The target was a Saccharomonospora protein of the polyketide cyclase / dehydrase and lipid transport family.

Target sequence: MITITHTQTVGASPDQWEHCLERLERKARAPMGFVPAIVGCSVLAEYDDGFLRRIELPDGTRLRERVFVHSADHFVFDQVDDPDLTAIENRLTVSEGEIRFTIRVTLSAKGTERAFGDVEWFRGTHDYFGSTVESIVAGLAAHRD

Starting minibinder sequence: MELTEKEKKFLEEMQEYFNEEWGDENYLSALELELDSDGEIYTLYASKFDPDYEVYYFKRKKK

Predicted starting complex, target first:
Amino acid sequence: MITITHTQTVGASPDQWEHCLERLERKARAPMGFVPAIVGCSVLAEYDDGFLRRIELPDGTRLRERVFVHSADHFVFDQVDDPDLTAIENRLTVSEGEIRFTIRVTLSAKGTERAFGDVEWFRGTHDYFGSTVESIVAGLAAHRD
Amino acid sequence: MELTEKEKKFLEEMQEYFNEEWGDENYLSALELELDSDGEIYTLYASKFDPDYEVYYFKRKKK
């Protein structure tokens, strides 16, 4: 099973931590403006441990994600409708006086076999999530107001 | 446990990709291949922003 991990520095000041947490929650519920490929999002249900969302892509594709909120800095997006992905994880950390954002993408068994058979598809997937982490970090780092 | 030929080919192609193409990114990237039978992980790391990380041949980790 293949896992992709991308990590990028958001900022160097711990006093931005609460701001980044608020934006991370905002992104999870309304990802438009953080994730360029997402053009729509609806929260379909609320649970004690998170929520169910449905995102819309530019081609009209709609995907459900079961979001688990483990903590304000740790979200897991279980992929309900994507046959090639199991989960996408978002995590904020403080390391060496920096705020860092991590996206972790786990391929399903089917997605892993696809990667072995179609390395060009996998490289495209890997690089897509790299561009996504850059866009998310820019949104997390943005000044308030 | 030994890697299958598909697994070896995939990891070699991604190693070559990281060695030749990876350079201007603003993020650290890692790939992990977890083998089903005993939780062994082969990891490929790449970053030019972190001097403690190199693009290198696969490391086996035991859990």
């Amino acid at each position: 099973m293949i896992t992709i991990t991308h990590t990028q520095t958001v900022g160097a000041s711990p006093d931005q931590w609460e701001h980044c947490l608020e934006r991370l929650e905002r992104k999870a519920r309304a990802p438009m403006g953080f994730v360029p490929a997402i053009v729509g999002c609806s929260v379909l249900a609320e649970y004690d441990d998170g929520f169910l969302r449905r995102i819309e892509l530019p081609d009209g594709t709609r995907l459900r994600e079961r979001v688990f909120v483990h903590s304000a800095d740790h979200f897991v997006f279980d992929q309900v409708d994507d046959p090639d992905l199991t989960a996408i994880e978002n995590r904020l950390t403080v390391s060496e006086g920096e705020i860092r954002f991590t996206i972790r993408v786990t391929l399903s068994a089917k997605g892993t076999e696809r990667a072995f058979g179609d390395v060009e598809w996998f490289r495209g997937t890997h690089d897509y999530f790299g561009s996504t982490v850059e866009s998310i970090v820019a949104g997390l780092a943005a000044h308030r107001d | 446990m030994e890697l299958t030929e598909k697994e070896k080919k995939f990891l070699e192609e991604m190693q070559e990709y990281f060695n030749e193409e990876w350079g201007d990114e603003n993020y650290l990237s890692a790939l992990e291949l977890e083998l089903d039978s005993d939780g062994e992980i082969y990891t490929l790391y790449a970053s030019k922003f972190d001097p403690d990380y190199e693009v290198y041949y696969f490391k086996r980790k035991k859990k």

All structures and effects described here were computed, so they are plausible predictions that no measurement has verified.

## Step 1: Y17Q, A30V, E34L

The predicted effect of Y17Q, A30V and E34L together was highly unfavorable for binding. In the starting design, which served as the parent sequence, binder Y17 on the first helix lay against target R123 and hydrogen-bonded to D127. A30 and E34, on the binder's first strand, only grazed target T5 and M1. The variant had no reliable placement on the target, so the damage could not be traced to any one mutation.

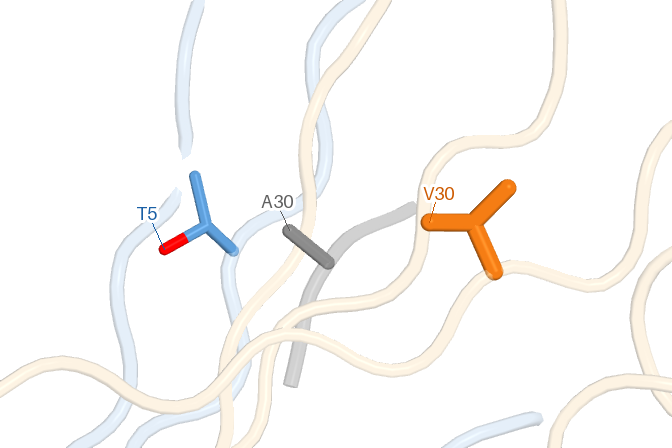
A30V near target T5, overlaid on the parent's pose, with the old side chain in gray, the new one in orange and target residues in blue. These views use one predicted model apiece and draw its polar contacts as dashes; the discussion ignores those that don't recur across predictions.

## Step 2: F10R, Y27Q, E34L

The sequence containing F10R, Y27Q and E34L was predicted to bind much more loosely. Binder F10, on the first helix, had nestled among target I2, A115, F116 and F122, while loop residue Y27 had rested on target G130 and E134. No convincing complex emerged for the variant. A charged arginine in such nonpolar surroundings was a plausible cause, although E34L had now appeared in both poor variants and was also suspect.

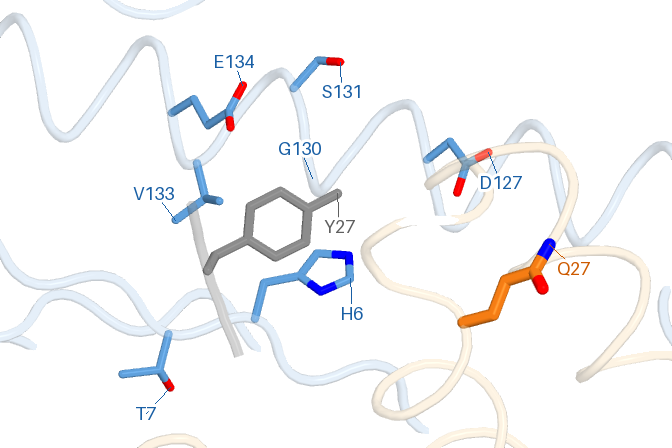
Y27Q overlaid on the parent's pose, near target residues including D127, G130 and E134.

## Step 3: F10Y, Y27F, E34D

Predicted binding under F10Y, Y27F and E34D was severely impaired. These mutations were chemically mild: a hydroxyl added to the ring facing the target's nonpolar patch, a hydroxyl removed from the ring against target G130 and E134, and a shorter acid near target M1. Even so, the binder's position became uncertain. At least one site seemed to be very particular, or the small changes added up.

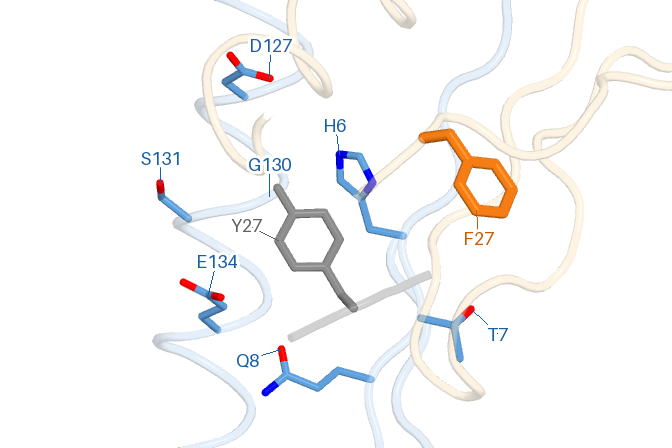
Y27F overlaid on the parent's pose, with target G130, S131 and E134 among the residues drawn.

## Step 4: L28N

L28N was roughly neutral for predicted binding, and the parent sequence was retained. Binder L28, on the first strand, had brushed target H6 and T7, and the asparagine made equally light contact with T7 and Q8. Since a small polar residue could stand in for leucine, hydrophobic packing here probably contributed little.

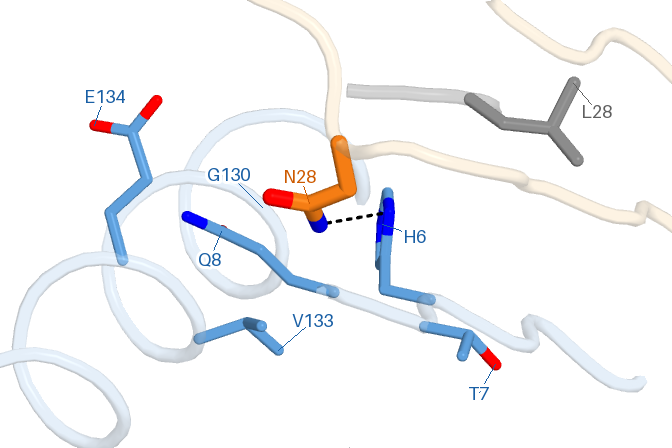
L28N beside target H6, T7 and Q8, with the earlier binder overlaid on the new pose.

## Step 5: Y17I, Y27H

The sequence containing Y17I and Y27H was expected to bind about as tightly as the parent sequence and was not adopted. Binder I17 still leaned on target R123 but could not form the tyrosine's hydrogen bond to D127. H27 lay against target Q8, whereas Y27 had met G130 and E134. Elsewhere, binder L31 picked up contact with target H6, and binder E21 came near the similarly charged target D127. Neither tyrosine appeared indispensable, though gains and losses may have canceled.

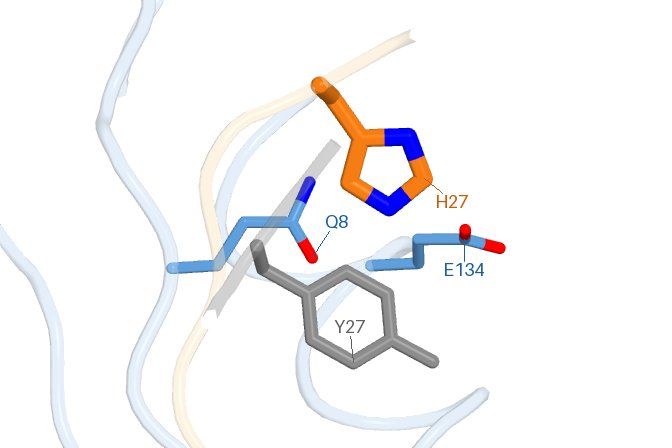
Y27H with target Q8 and E134, with the earlier binder overlaid on the new pose.

## Step 6: L33P

Modelled binding under L33P was greatly weakened. Binder L33 had made only slight contact with target I2, yet the proline variant could not be placed with confidence. The likely explanation lay in the backbone. Proline lacks an amide hydrogen and restricts the chain's angles, so it could have distorted the binder strand that ran beside the target's N-terminal strand.

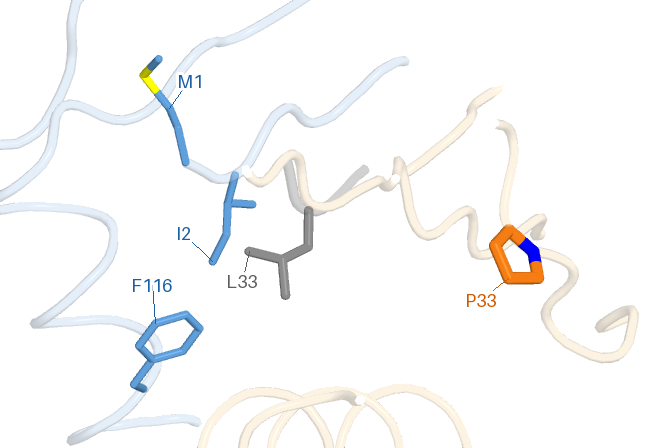
L33P overlaid on the parent's pose, near target M1, I2 and F116.

## Step 7: K6E, N26D, L28K

The combined effect of K6E, N26D and L28K on predicted binding was about neutral, so none was carried forward. On the binder's first helix, E6 kept the lysine's packing against target F116 but turned its salt bridge with E113 into a pairing of like charges. Loop position 26 had no consistent target contact as either residue. K28 formed a main-chain hydrogen bond with target T9.

In addition, binder Y17 reached target H126, Y27 hydrogen-bonded to target E134, and L31 met target H6. The salt bridge was apparently either of modest value or offset by these gains.

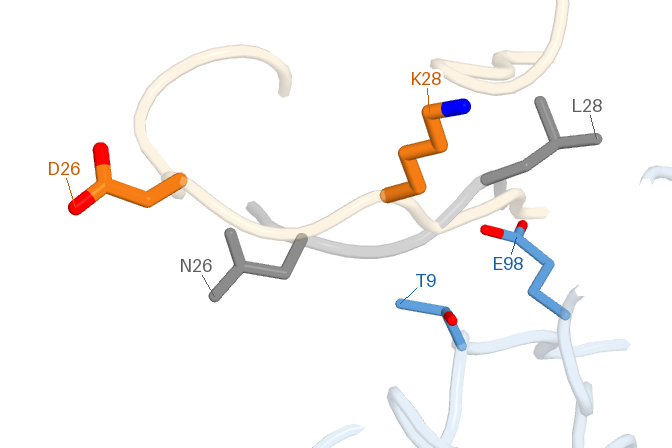
L28K and N26D with target T9 and E98, with the earlier binder overlaid on the new pose.

## Step 8: F10Y, L31M

The sequence containing F10Y and L31M bound far more loosely in the prediction. Binder F10 had occupied the patch around target I2 and F122, and L31, on the first strand, had pressed against target H126. The variant yielded no dependable arrangement in which to examine either site. It shared F10Y with step 3, which cast suspicion on the tyrosine without clearing the methionine.

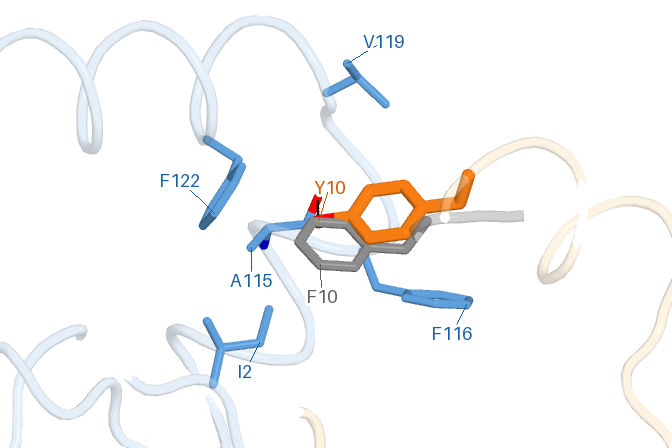
F10Y among target I2, A115, F116, V119 and F122.

## Step 9: Y17H, L33M

Predicted binding under Y17H and L33M was impaired. Binder H17 kept the packing on target R123 and the hydrogen bond to D127, and added a hydrogen bond to R123. M33 reached target F122, where the leucine had only skimmed I2. These contacts looked richer and did not explain the decline, nor was either mutation tested separately.

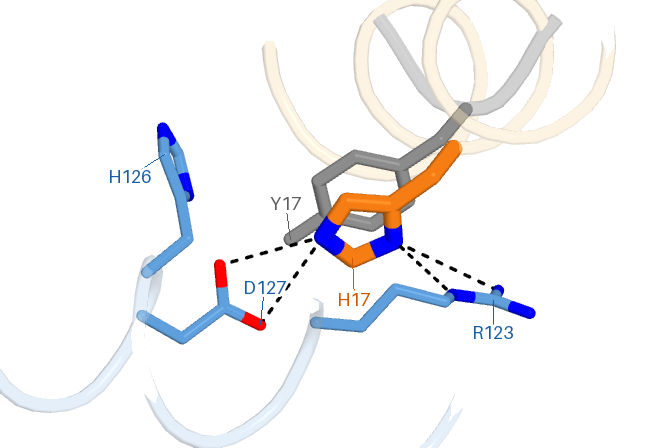
Y17H with target R123, H126 and D127.

## Step 10: L28E

L28E had an essentially neutral effect on computed binding and was not kept. Binder E28 made a main-chain hydrogen bond with target T9 but brought its negative charge near target E98. Binder L31 also gained contact with target H6. Lysine had formed the same bond to T9 in step 7, suggesting that position 28 worked through its backbone and was fairly indifferent to charge.

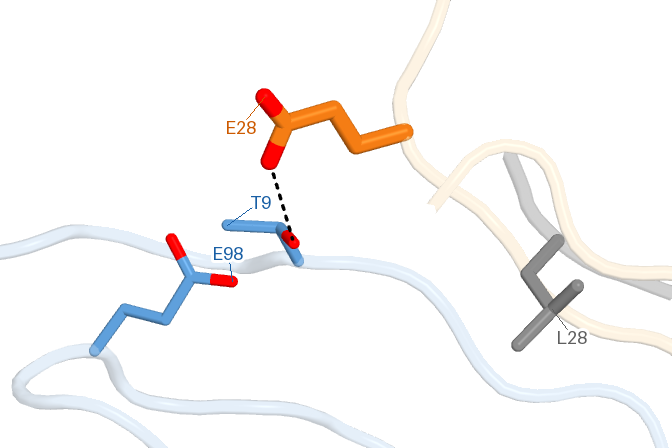
L28E near target T9 and E98, with the earlier binder overlaid on the new pose.

## Step 11: F10Y

The sequence containing only F10Y was predicted to bind much more loosely. The packing of binder F10 against target I2, A115, F116 and F122 gave way to a complex with no well-defined geometry. Tyrosine differs only by a hydroxyl, so the patch probably lacked either room or a hydrogen-bonding partner for that group. This mutation alone could have accounted for steps 3 and 8, leaving its companions there unjudged.

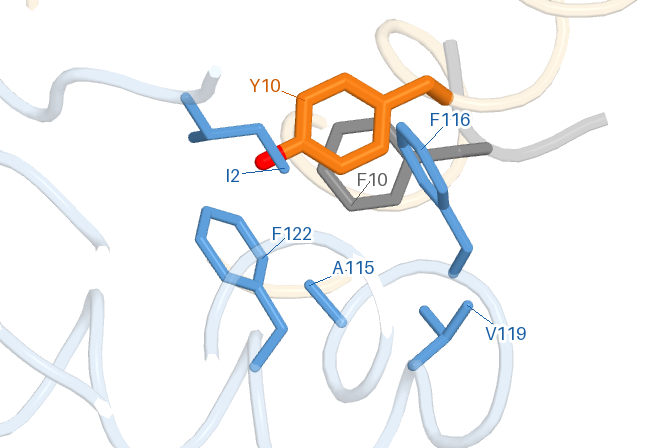
F10Y overlaid on the parent's pose, facing target I2, A115, F116, V119 and F122.

## Step 12: A30T, L31T

Predicted binding under A30T and L31T was improved, and this variant became the parent sequence. Where binder A30 had just grazed target T5, T30 formed a main-chain hydrogen bond with T7. T31 preserved the leucine's packing on target H126 while adding hydrogen bonds to H6, H126 and the backbone of T5. Binder Y17 also settled against target D127.

Threonine is branched next to the backbone and favors extended strands, and its hydroxyl suits histidine neighbors. The pair may therefore have steadied the pairing of binder and target strands while satisfying nearby polar groups, though their separate contributions were unknown.

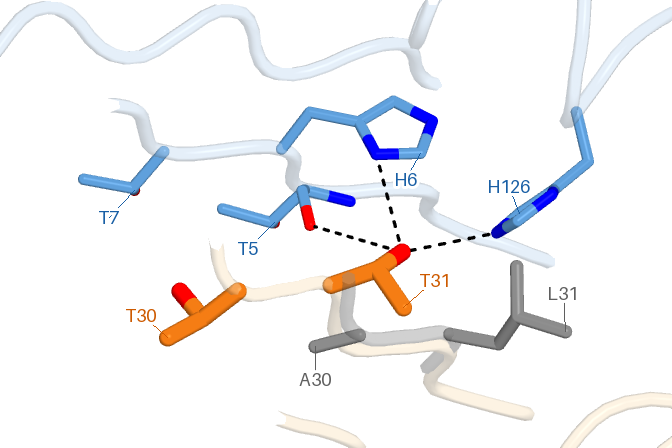
L31T and A30T with target T5, H6, T7 and H126, with the earlier binder overlaid on the new pose.

## Step 13: F10M, L33Y

The computed effect of F10M and L33Y was strongly unfavorable for binding. In the new parent sequence, binder F10 and L33 both packed against target F122, and the variant lost any clear docking position. Flexible methionine may have filled the patch less well than a flat ring, or the bulky tyrosine may have crowded it.

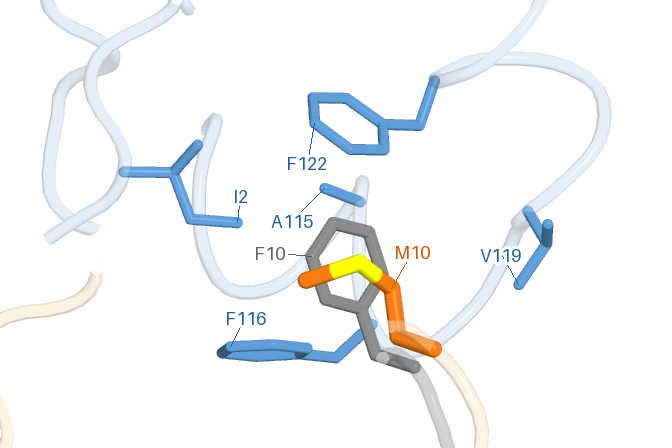
F10M among target I2, A115, F116, V119 and F122.

## Step 14: L28N, D36E, P51G

The sequence containing L28N, D36E and P51G was predicted to bind more tightly and replaced the parent sequence. At either end of the binder's first strand, N28 and E36 kept the main-chain hydrogen bonds their predecessors had made with target T9 and M1. Loop position 51 had no lasting target contact before or after, and binder Y17 lost its packing on target D127.

The contacts offered no reason for the gain. L28N had been neutral in step 4, but in a different background, so the credit could not be assigned.

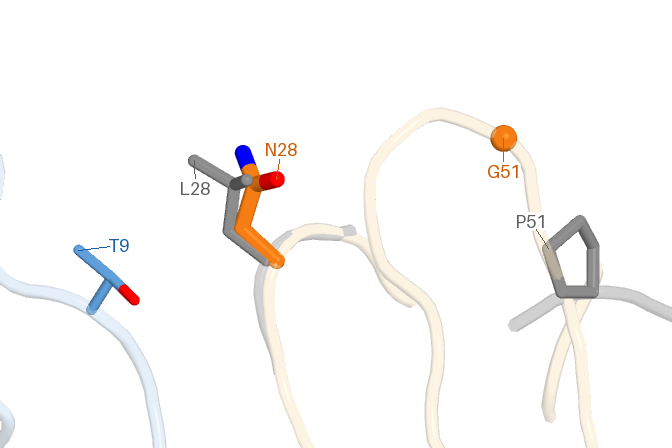
L28N and P51G, shown with target T9.

## Step 15: Y27E

Modelled binding under Y27E was improved, and the mutation joined the parent sequence. By this stage binder Y27 only brushed target Q8, and the glutamate did the same. Binder W22 and S29 lost their packing on target H126 and Q8, respectively. No new contact explained the benefit, although a polar residue may simply have suited this loosely engaged loop position.

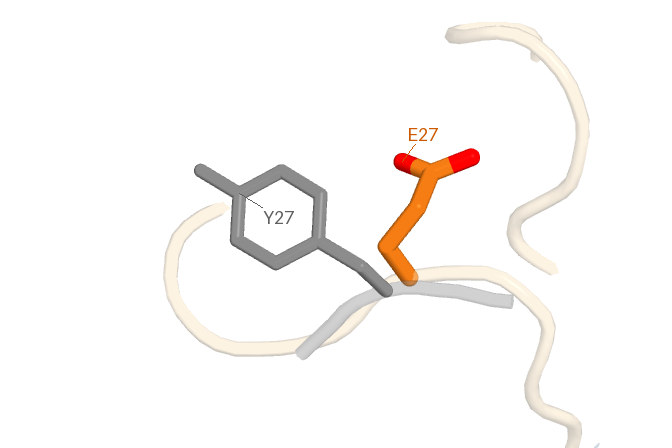
Y27E, with no target residue near enough to be drawn.

## Step 16: Y56L

Y56L was about neutral for predicted binding and was not carried forward. Neither residue at this position on the binder's third strand touched the target consistently. Binder F49 lost its packing on target R100, at little apparent cost.

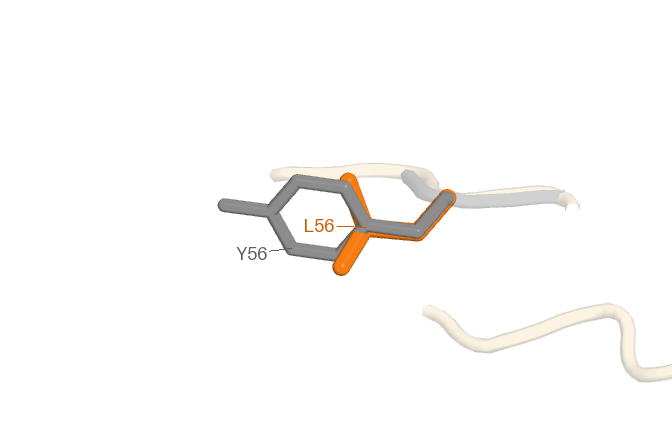
Y56L, with no target residue within drawing range.

## The resulting design

The best design came from step 15 and carried Y27E, L28N, A30T, L31T, D36E and P51G. It was predicted to bind far better than the starting design, with a confidently modelled interface.

Final sequence: MELTEKEKKFLEEMQEYFNEEWGDENENSTTELELESDGEIYTLYASKFDGDYEVYYFKRKKK

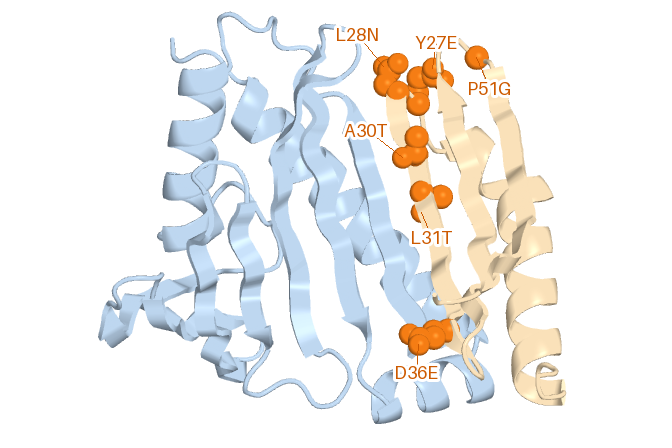
The whole final complex, with the target in pale blue, the binder in pale orange and side chains differing from the start as orange spheres.

## What the target wants from a binder

The predictions favored a binder strand paired along the target's N-terminal strand, with binder N28, T30, E32, E34 and E36 making main-chain hydrogen bonds to target T9, T7, T5, T3 and M1, respectively. Threonines at 30 and 31 were favored as a pair, with the latter bonding to target H6 and H126. Binder E34 also formed a salt bridge with target R104, and every variant that replaced it fared badly, though always with other mutations.

The predictions also favored nonpolar cover for the target's helical face. Binder F10 was central, against target I2, A115, F116 and F122, supported by M14 and L33 on F122 and L35 on F116. Around this patch, binder K6 and E21 formed salt bridges with target E113 and R123, and Y17 lay on R123 while bonding to D127. Positions 6 and 17 accepted some change within combinations, position 28 tolerated varied polar side chains, and glutamate was preferred to tyrosine at 27.

The clearest things to avoid, according to the predictions, were tyrosine at binder position 10 and proline at position 33 in the pairing strand. Arginine and methionine at 10 appeared only in poor combinations, leaving phenylalanine as the one supported choice.